The target is a protein adenylyltransferase.

Target sequence: MKKQQIKTGWPKGNIVITKEEILKTLAKDKPELQKQFKVSKIALFGSYARGDQQAGSDVDILVEVDPSIGLDFVTLAERIERLLGVSVDLVSSRAVKPRAMKFIQPELIYV

Starting minibinder: NEESEEFKKEMKKMARQALEILDKLLDDPGISRRNRIRIIVLISNLYNVLDAIEKDDEDDDDDTAQRKEITKLLEDIYRRLKRIMAQ

This is the structural model for those sequences.
């Protein structure tokens, strides 16, 4: 009995946001994020960067921002969630201890 | 004022207590890769909360909205911390 590929999943093209789509979208909006929030660097990490995300996985994003951002950090996270259409965990690079950075640095993908 | 200073004192205390717990959990060799990422996220969020509390240059006729936002952020962080610890 032949498995119905169309019914058990979307077409072989990826309909769920992909790593490539995340990176393209962030790169496109990066100049505006820099202007509005003083973001200097943006990187993807976590399961989407590794390619082992599960349904419902949050997109993990590391940003380098000026410490003066304060509560606008929440606004930045919300902006990126709207931009990507998926839940985002936003991490400030200055808040990551060197030991923790060693854990995530091999999978960082900067845009 | 005295109420604003007491609020800041209590929020800093809560944030530092959560940081202590998260830092120990981050070093636990038994935590999953998924939970390690979650812990890193929460630690980052706590530092952002501490920075917001310590900022002196607020326009400050009305710091009620900022207090509500800080409280909401800490409550969310504690809820997420509890989920990690329940695993």
């Amino acid at each position: 009995m032949k498995k119905q590929q169309i019914k058990t999943g979307w077409p072989k093209g990826n309909i769920v946001i992909t790593k490539e789509e995340i990176l393209k979208t962030l790169a496109k909006d990066k100049p505006e994020l820099q202007k509005q929030f003083k973001v200097s660097k943006i990187a993807l990490f976590g399961s989407y960067a590794r390619g082992d995300q599960q349904a419902g996985s949050d997109v993990d994003i590391l940003v380098e921002v000026d410490p003066s951002i304060g509560l606008d950090f929440v606004t930045l996270a919300e902006r990126i969630e709207r931009l990507l259409g998926v839940s985002v965990d936003l991490v400030s690079s200055r808040a990551v201890k060197p030991r923790a950075m060693k854990f995530i640095q091999p999978e960082l993908i900067y845009v | 004022n005295e109420e604003s200073e007491e609020f800041k004192k209590e929020m800093k205390k809560m944030a530092r207590q959560a940081l202590e717990i998260l830092d120990k959990l981050l070093d636990d060799p038994g935590i999953s890769r998924r939970n390690r990422i979650r812990i890193i996220v929460l630690i980052s969020n706590l530092y952002n909360v501490l920075d917001a509390i310590e900022k002196d240059d607020e326009d400050d006729d009305d710091d009620t909205a900022q207090r509500k936002e800080i409280t909401k952020l800490l409550e969310d962080i504690y809820r997420r911390l509890k989920r990690i610890m329940a695993q």

All structures and effects described here come from computation, not experiment.

Problem: The first step pairs D23E with R33M. In the binder, Asp23 on helix 1 has no steady contact, while Arg33 on helix 2 lies against the target's Arg50 despite their like charges. Is the pair positive, negative or null for affinity?

Solution: Negative, by prediction, so the starting design remains the current lead. The variant has no reliable modelled pose, and this step alone cannot say which edit is responsible.

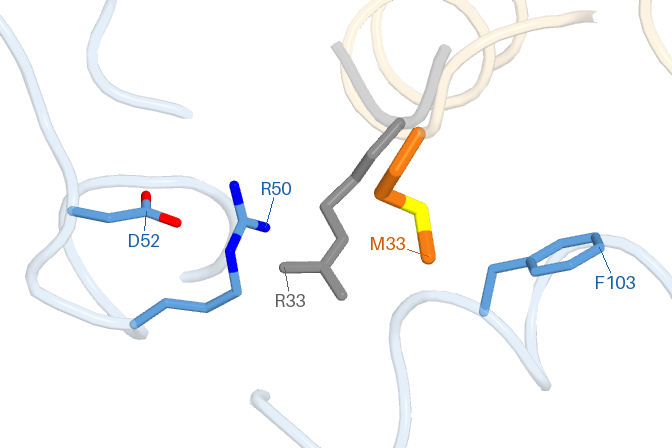
R33M near target Arg50, Asp52 and Phe103, with the old side chain gray, the new one orange and target residues blue. Only one of the repeated predictions is pictured each time, with dashes for its possible hydrogen bonds; the discussion ignores those that don't recur across predictions.

Problem: Is D23E alone, lengthening that unengaged binder aspartate, deleterious to binding?

Solution: No, it is predicted to be neutral, and is not kept. Glu23 reaches the target's Lys97, but an exposed salt bridge may gain little over contact with water. This points to R33M as the likelier cause of the previous loss.

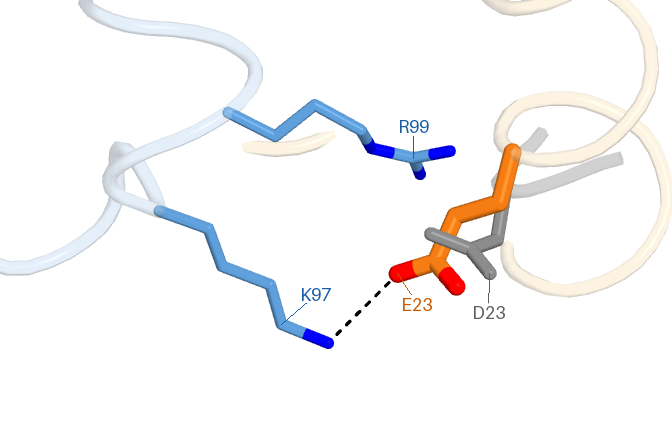
D23E with target Lys97 and Arg99.

Problem: Tyr47, on binder helix 2, rests on the target's Ala95. Is the binder improved by Y47L?

Solution: It appears not; predicted binding holds steady, and tyrosine stays. Leu47 also meets Ala95, and binder Asp27 gains packing against target Arg99. The aromatic ring seems dispensable here.

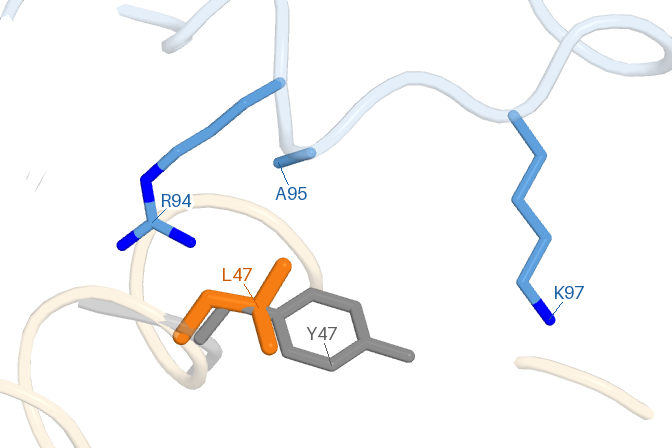
Y47L with target Arg94, Ala95 and Lys97.

Problem: On binder helix 2, Ile37 contacts the target's Phe45, while Ser44 touches target Val91 and hydrogen-bonds to the backbone of Ser92. How does I37L with S44T stack up against the current lead?

Solution: Far behind it in the prediction, with no dependable pose, so both are dropped. Either reshaped side chain might crowd a close fit, but their effects cannot be separated.

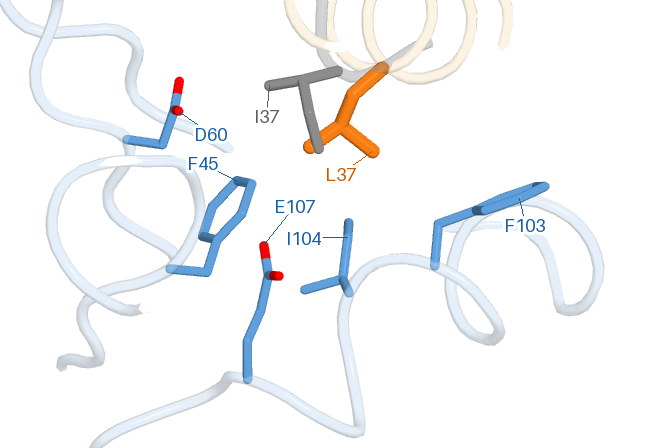
I37L with target Phe45, Asp60, Phe103, Ile104 and Glu107.

Problem: Binder Leu26, on helix 1, only grazes the target's Ala100, and Asp51, on helix 2, forms a salt bridge with target Arg94. L26F with D51Y: good idea or bad idea?

Solution: Good idea; predicted affinity rises, and this becomes the current lead. Phe26 covers the target's Arg99, Ala100 and Phe103, while Tyr51 trades the salt bridge for contact with target Pro67, Ser68 and Gly70. Binder Arg33 also gains a salt bridge to target Glu107. The rings probably bury more surface, though the credit belongs to the pair.

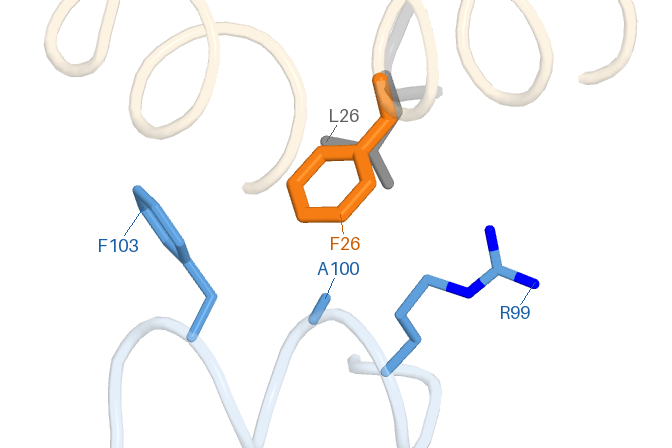
L26F with target Arg99, Ala100 and Phe103.

Problem: Binder Ser44 still touches the target's Val91 and bonds to the Ser92 backbone, and Leu73, on binder helix 3, sits against target Val74. How do S44A and L73Y together alter recognition?

Solution: Recognition is predicted to worsen, and neither is kept. Ala44 contacts target Val91 and Ala95 without the hydrogen bond, and Tyr73 merely brushes target Phe73. Binder Tyr51 loses target Ser68, and binder Glu69 loses target Leu71. The bulky tyrosine may unsettle this edge, though either edit could contribute.

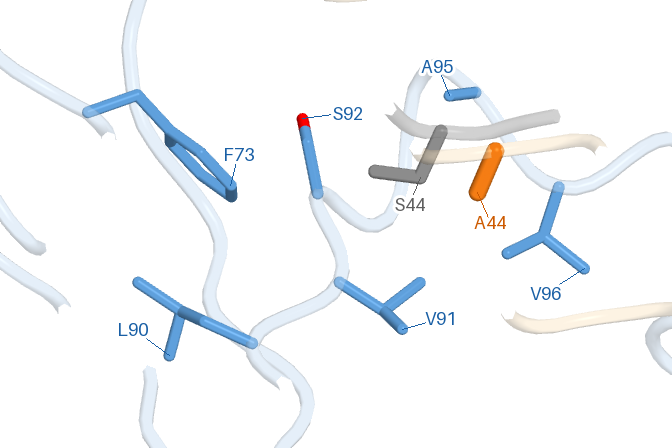
S44A with target Phe73, Val91, Ser92 and Ala95.

Problem: Val41, on binder helix 2, lies against the target's strand residues Asp89 and Val91. How would you rate V41I for affinity?

Solution: Negative, most likely, according to the prediction, so valine stays. Ile41 keeps both partners, and binder Ile40 adds target Val96. The contacts do not explain the loss; perhaps the extra carbon fits poorly.

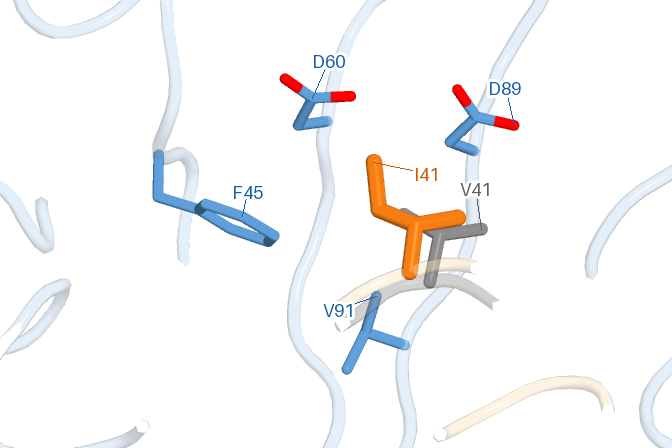
V41I with target Phe45, Asp60, Asp89 and Val91.

Problem: Next door, binder Ile40 nestles against the target's Val91 and Ala100. Is I40N deleterious to binding?

Solution: Yes, it is predicted to be severely deleterious, and is discarded. No trustworthy pose emerges. A polar amide in this hydrophobic patch would probably shed water without finding replacement hydrogen bonds.

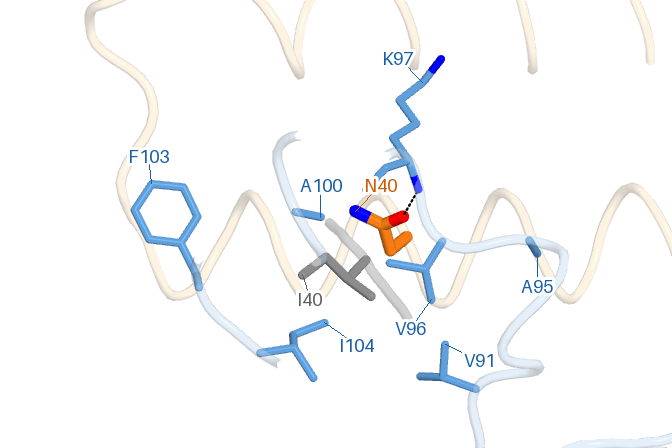
I40N with target Val91, Val96, Ala100 and Phe103.

Problem: Asp61 sits in a binder loop, with no lasting target contact. Is the binder improved by D61P?

Solution: It appears not; predicted binding is about the same, and the edit is left out. Pro61 makes no steady contact either, so any stiffening is probably too remote to matter.

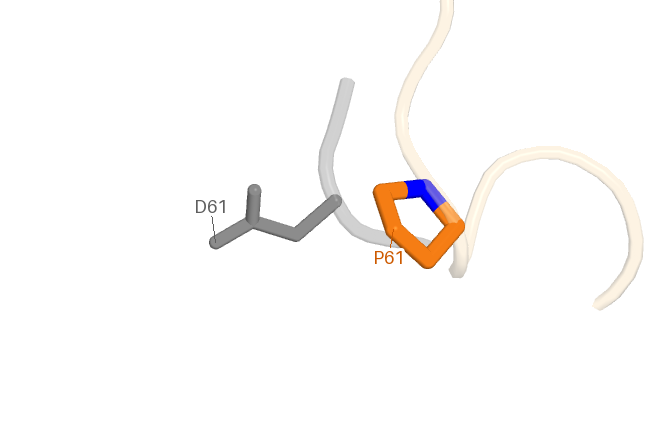
D61P, with no target residue close enough to be drawn.

Problem: Binder Phe26 covers the target's Arg99, Ala100 and Phe103, and Asn48, on helix 2, touches target Phe73. How does F26M with N48G compare with the current lead?

Solution: It is predicted to fall far behind, and both are dropped. Met26 retains only Ala100, and Gly48 has no steady partner. Packing shrinks at two sites, and glycine may also loosen the helix, so neither edit can take all the blame.

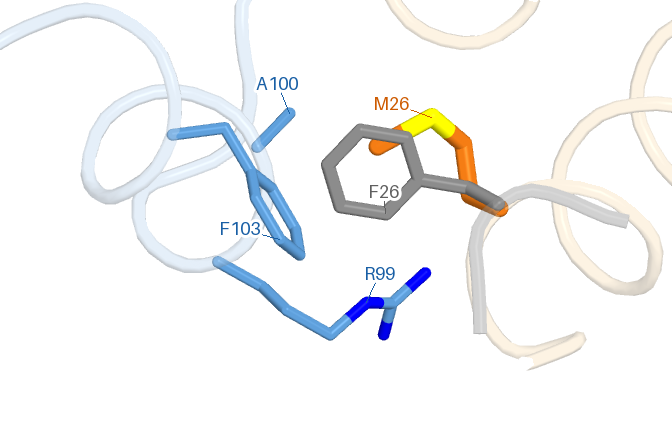
F26M with target Arg99, Ala100 and Phe103.

Problem: Arg80, on binder helix 3, forms a salt bridge with the target's Asp89. Is R80M a good or bad idea for binding?

Solution: Bad idea; predicted binding drops, so arginine stays. Met80 hardly reaches Asp89, and binder Tyr51 loses target Ser68. A new salt bridge from binder Arg83 to target Asp58 apparently cannot make up for the missing charge.

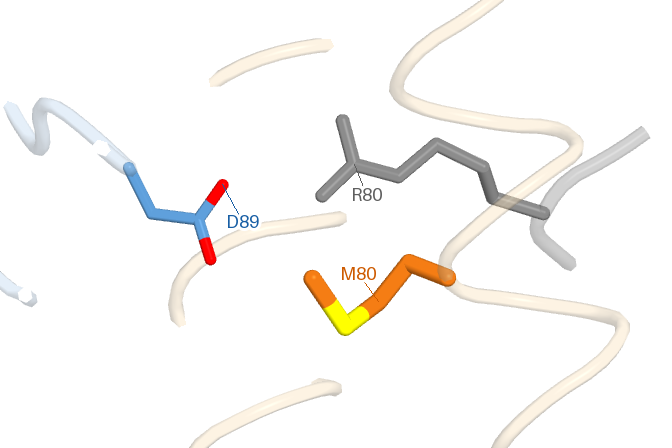
R80M with target Asp89.

Problem: Binder Arg33 now lies against the target's Arg50 and Phe103 and pairs with target Glu107. How does R33Q alter recognition?

Solution: Predicted recognition worsens, and the edit is not kept. Gln33 holds only Phe103. Together with the methionine variant, this suggests that arginine's reach and charge outweigh any repulsion from Arg50.

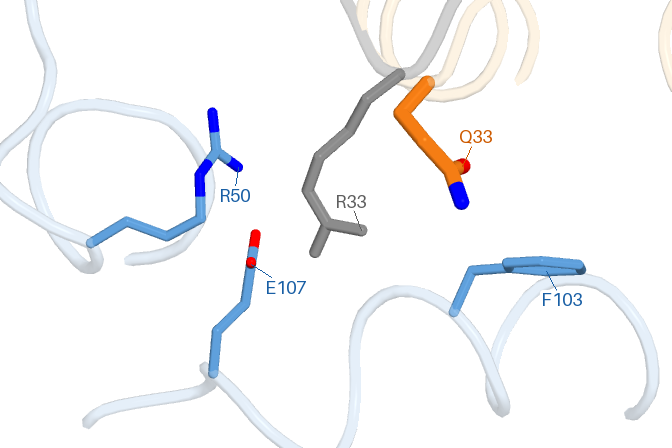
R33Q with target Arg50, Phe103 and Glu107.

Problem: On binder helix 2, Ile37 contacts the target's Phe45 and Phe103, and Ala52 touches target Leu71. Is I37T with A52W positive, negative or null for affinity?

Solution: Positive, by prediction, and the pair joins the current lead. Thr37 keeps Phe45 and hydrogen-bonds to target Arg50, while Trp52 spreads over target Gly70, Leu71 and Phe73. The new bond and broad ring are both plausible contributors.

Other contacts shift too. Binder Val41, Tyr47 and Arg80 gain the target's Phe45, Lys97 and Asp58, respectively. Binder Asp23 loses a salt bridge to target Lys97, Arg33 leaves target Phe103, and Ser44 gives up its backbone hydrogen bond.

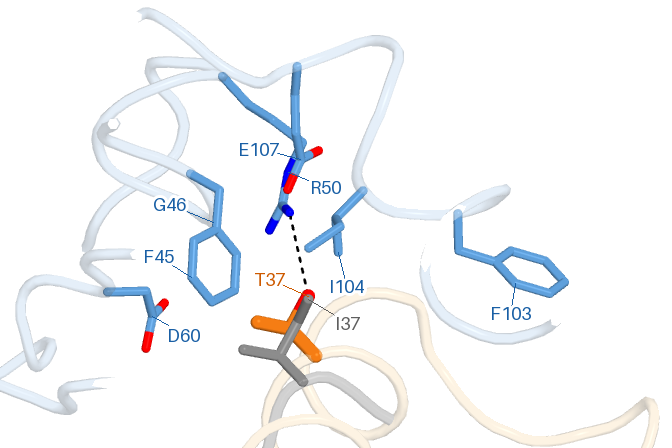
I37T with target Phe45, Arg50, Phe103 and Glu107.

Problem: Binder Ser44 now simply rests on the target's Ala95. Is S44A, made alone, deleterious to binding?

Solution: No; it is predicted to be advantageous, and enters the current lead. Ala44 keeps the Ala95 contact. Removing a hydroxyl that no longer bonds to the target probably makes burial easier, and alanine favors helices. The earlier loss with S44A may therefore reflect L73Y, or the hydrogen bond serine still made then.

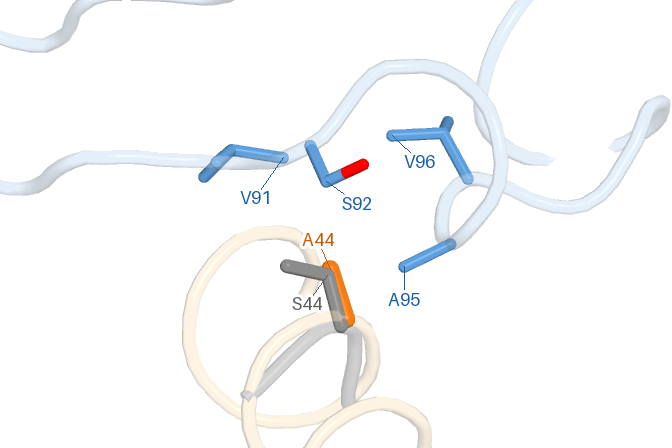
S44A with target Val91, Ser92, Ala95 and Val96.

Problem: Asn45, on binder helix 2, just skims the target's Leu90. Is the binder improved by N45Q?

Solution: It appears not; predicted binding is roughly level, so asparagine stays. Gln45 makes only glancing contact with target Asp89 and Leu90. Binder Glu69 loses target Leu71 and binder Arg80 loses target Asp58, with little apparent net cost.

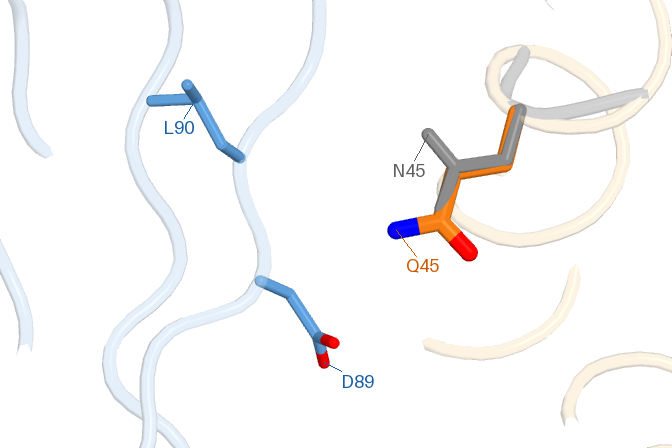
N45Q with target Asp89 and Leu90.

Problem: Binder Asp27, on helix 1, forms a salt bridge with the target's Arg99, and Glu69, on helix 3, leans on target Leu71. How does D27N with E69N stack up against the current lead?

Solution: Behind it in predicted binding, so neither is kept. Asn27 has no steady contact, and the shorter Asn69 scarcely reaches Leu71. Lost charge pairing, lost packing or both could account for the drop.

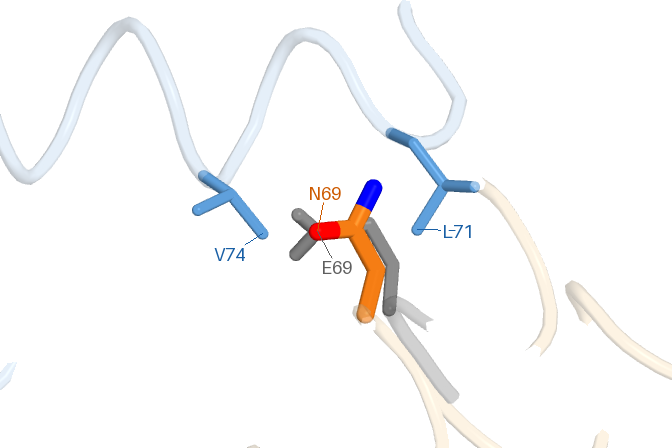
E69N with target Leu71 and Val74.

The best design overall carries L26F, I37T, S44A, D51Y and A52W. It is predicted to bind far better than the starting design, and its interface is modelled with confidence.

Final sequence: NEESEEFKKEMKKMARQALEILDKLFDDPGISRRNRTRIIVLIANLYNVLYWIEKDDEDDDDDTAQRKEITKLLEDIYRRLKRIMAQ

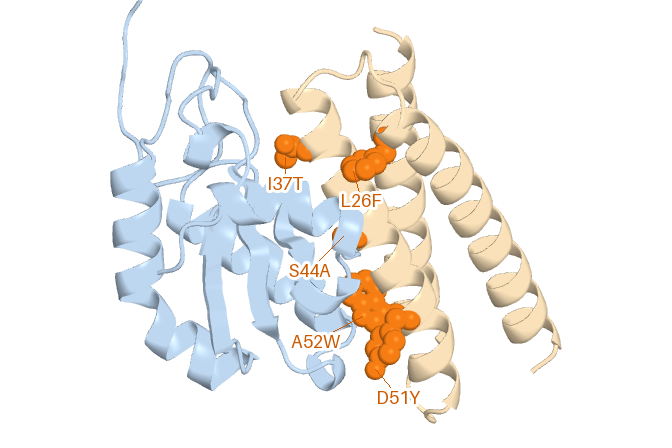
The final complex, with the target pale blue, the binder pale orange and side chains that differ from the start as orange spheres.

The predictions favor a closely fitted center on binder helix 2: hydrophobic Ile40 against the target's Ala100, compact Val41 against its Phe45, Asp89 and Val91, and small, nonpolar Ala44 against its Ala95. Around that center they favor aromatic rings, with binder Phe26 on target Arg99 and Phe103, Tyr51 on Pro67, and Trp52 across Gly70, Leu71 and Phe73. Binder Thr37 adds a hydrogen bond to target Arg50. The rings and the threonine all arrive in paired edits, so their individual worth is uncertain.

Among charged binder residues, the predictions favor keeping Arg33 beside the target's Arg50 and Arg80 opposite its Asp58 and Asp89. Less certainly, they support Asp27 facing target Arg99 and Glu69 on target Leu71. Binder positions 23, 45, 47 and 61 tolerate the edits tried without gaining from them.

The predictions argue against a polar amide at binder position 40, extra bulk at 41, and neutral replacements for arginine at 33 or 80. They also disfavor combining leucine at 37 with threonine at 44, or trimming 26 and 48 together, and they cast doubt on tyrosine at 73.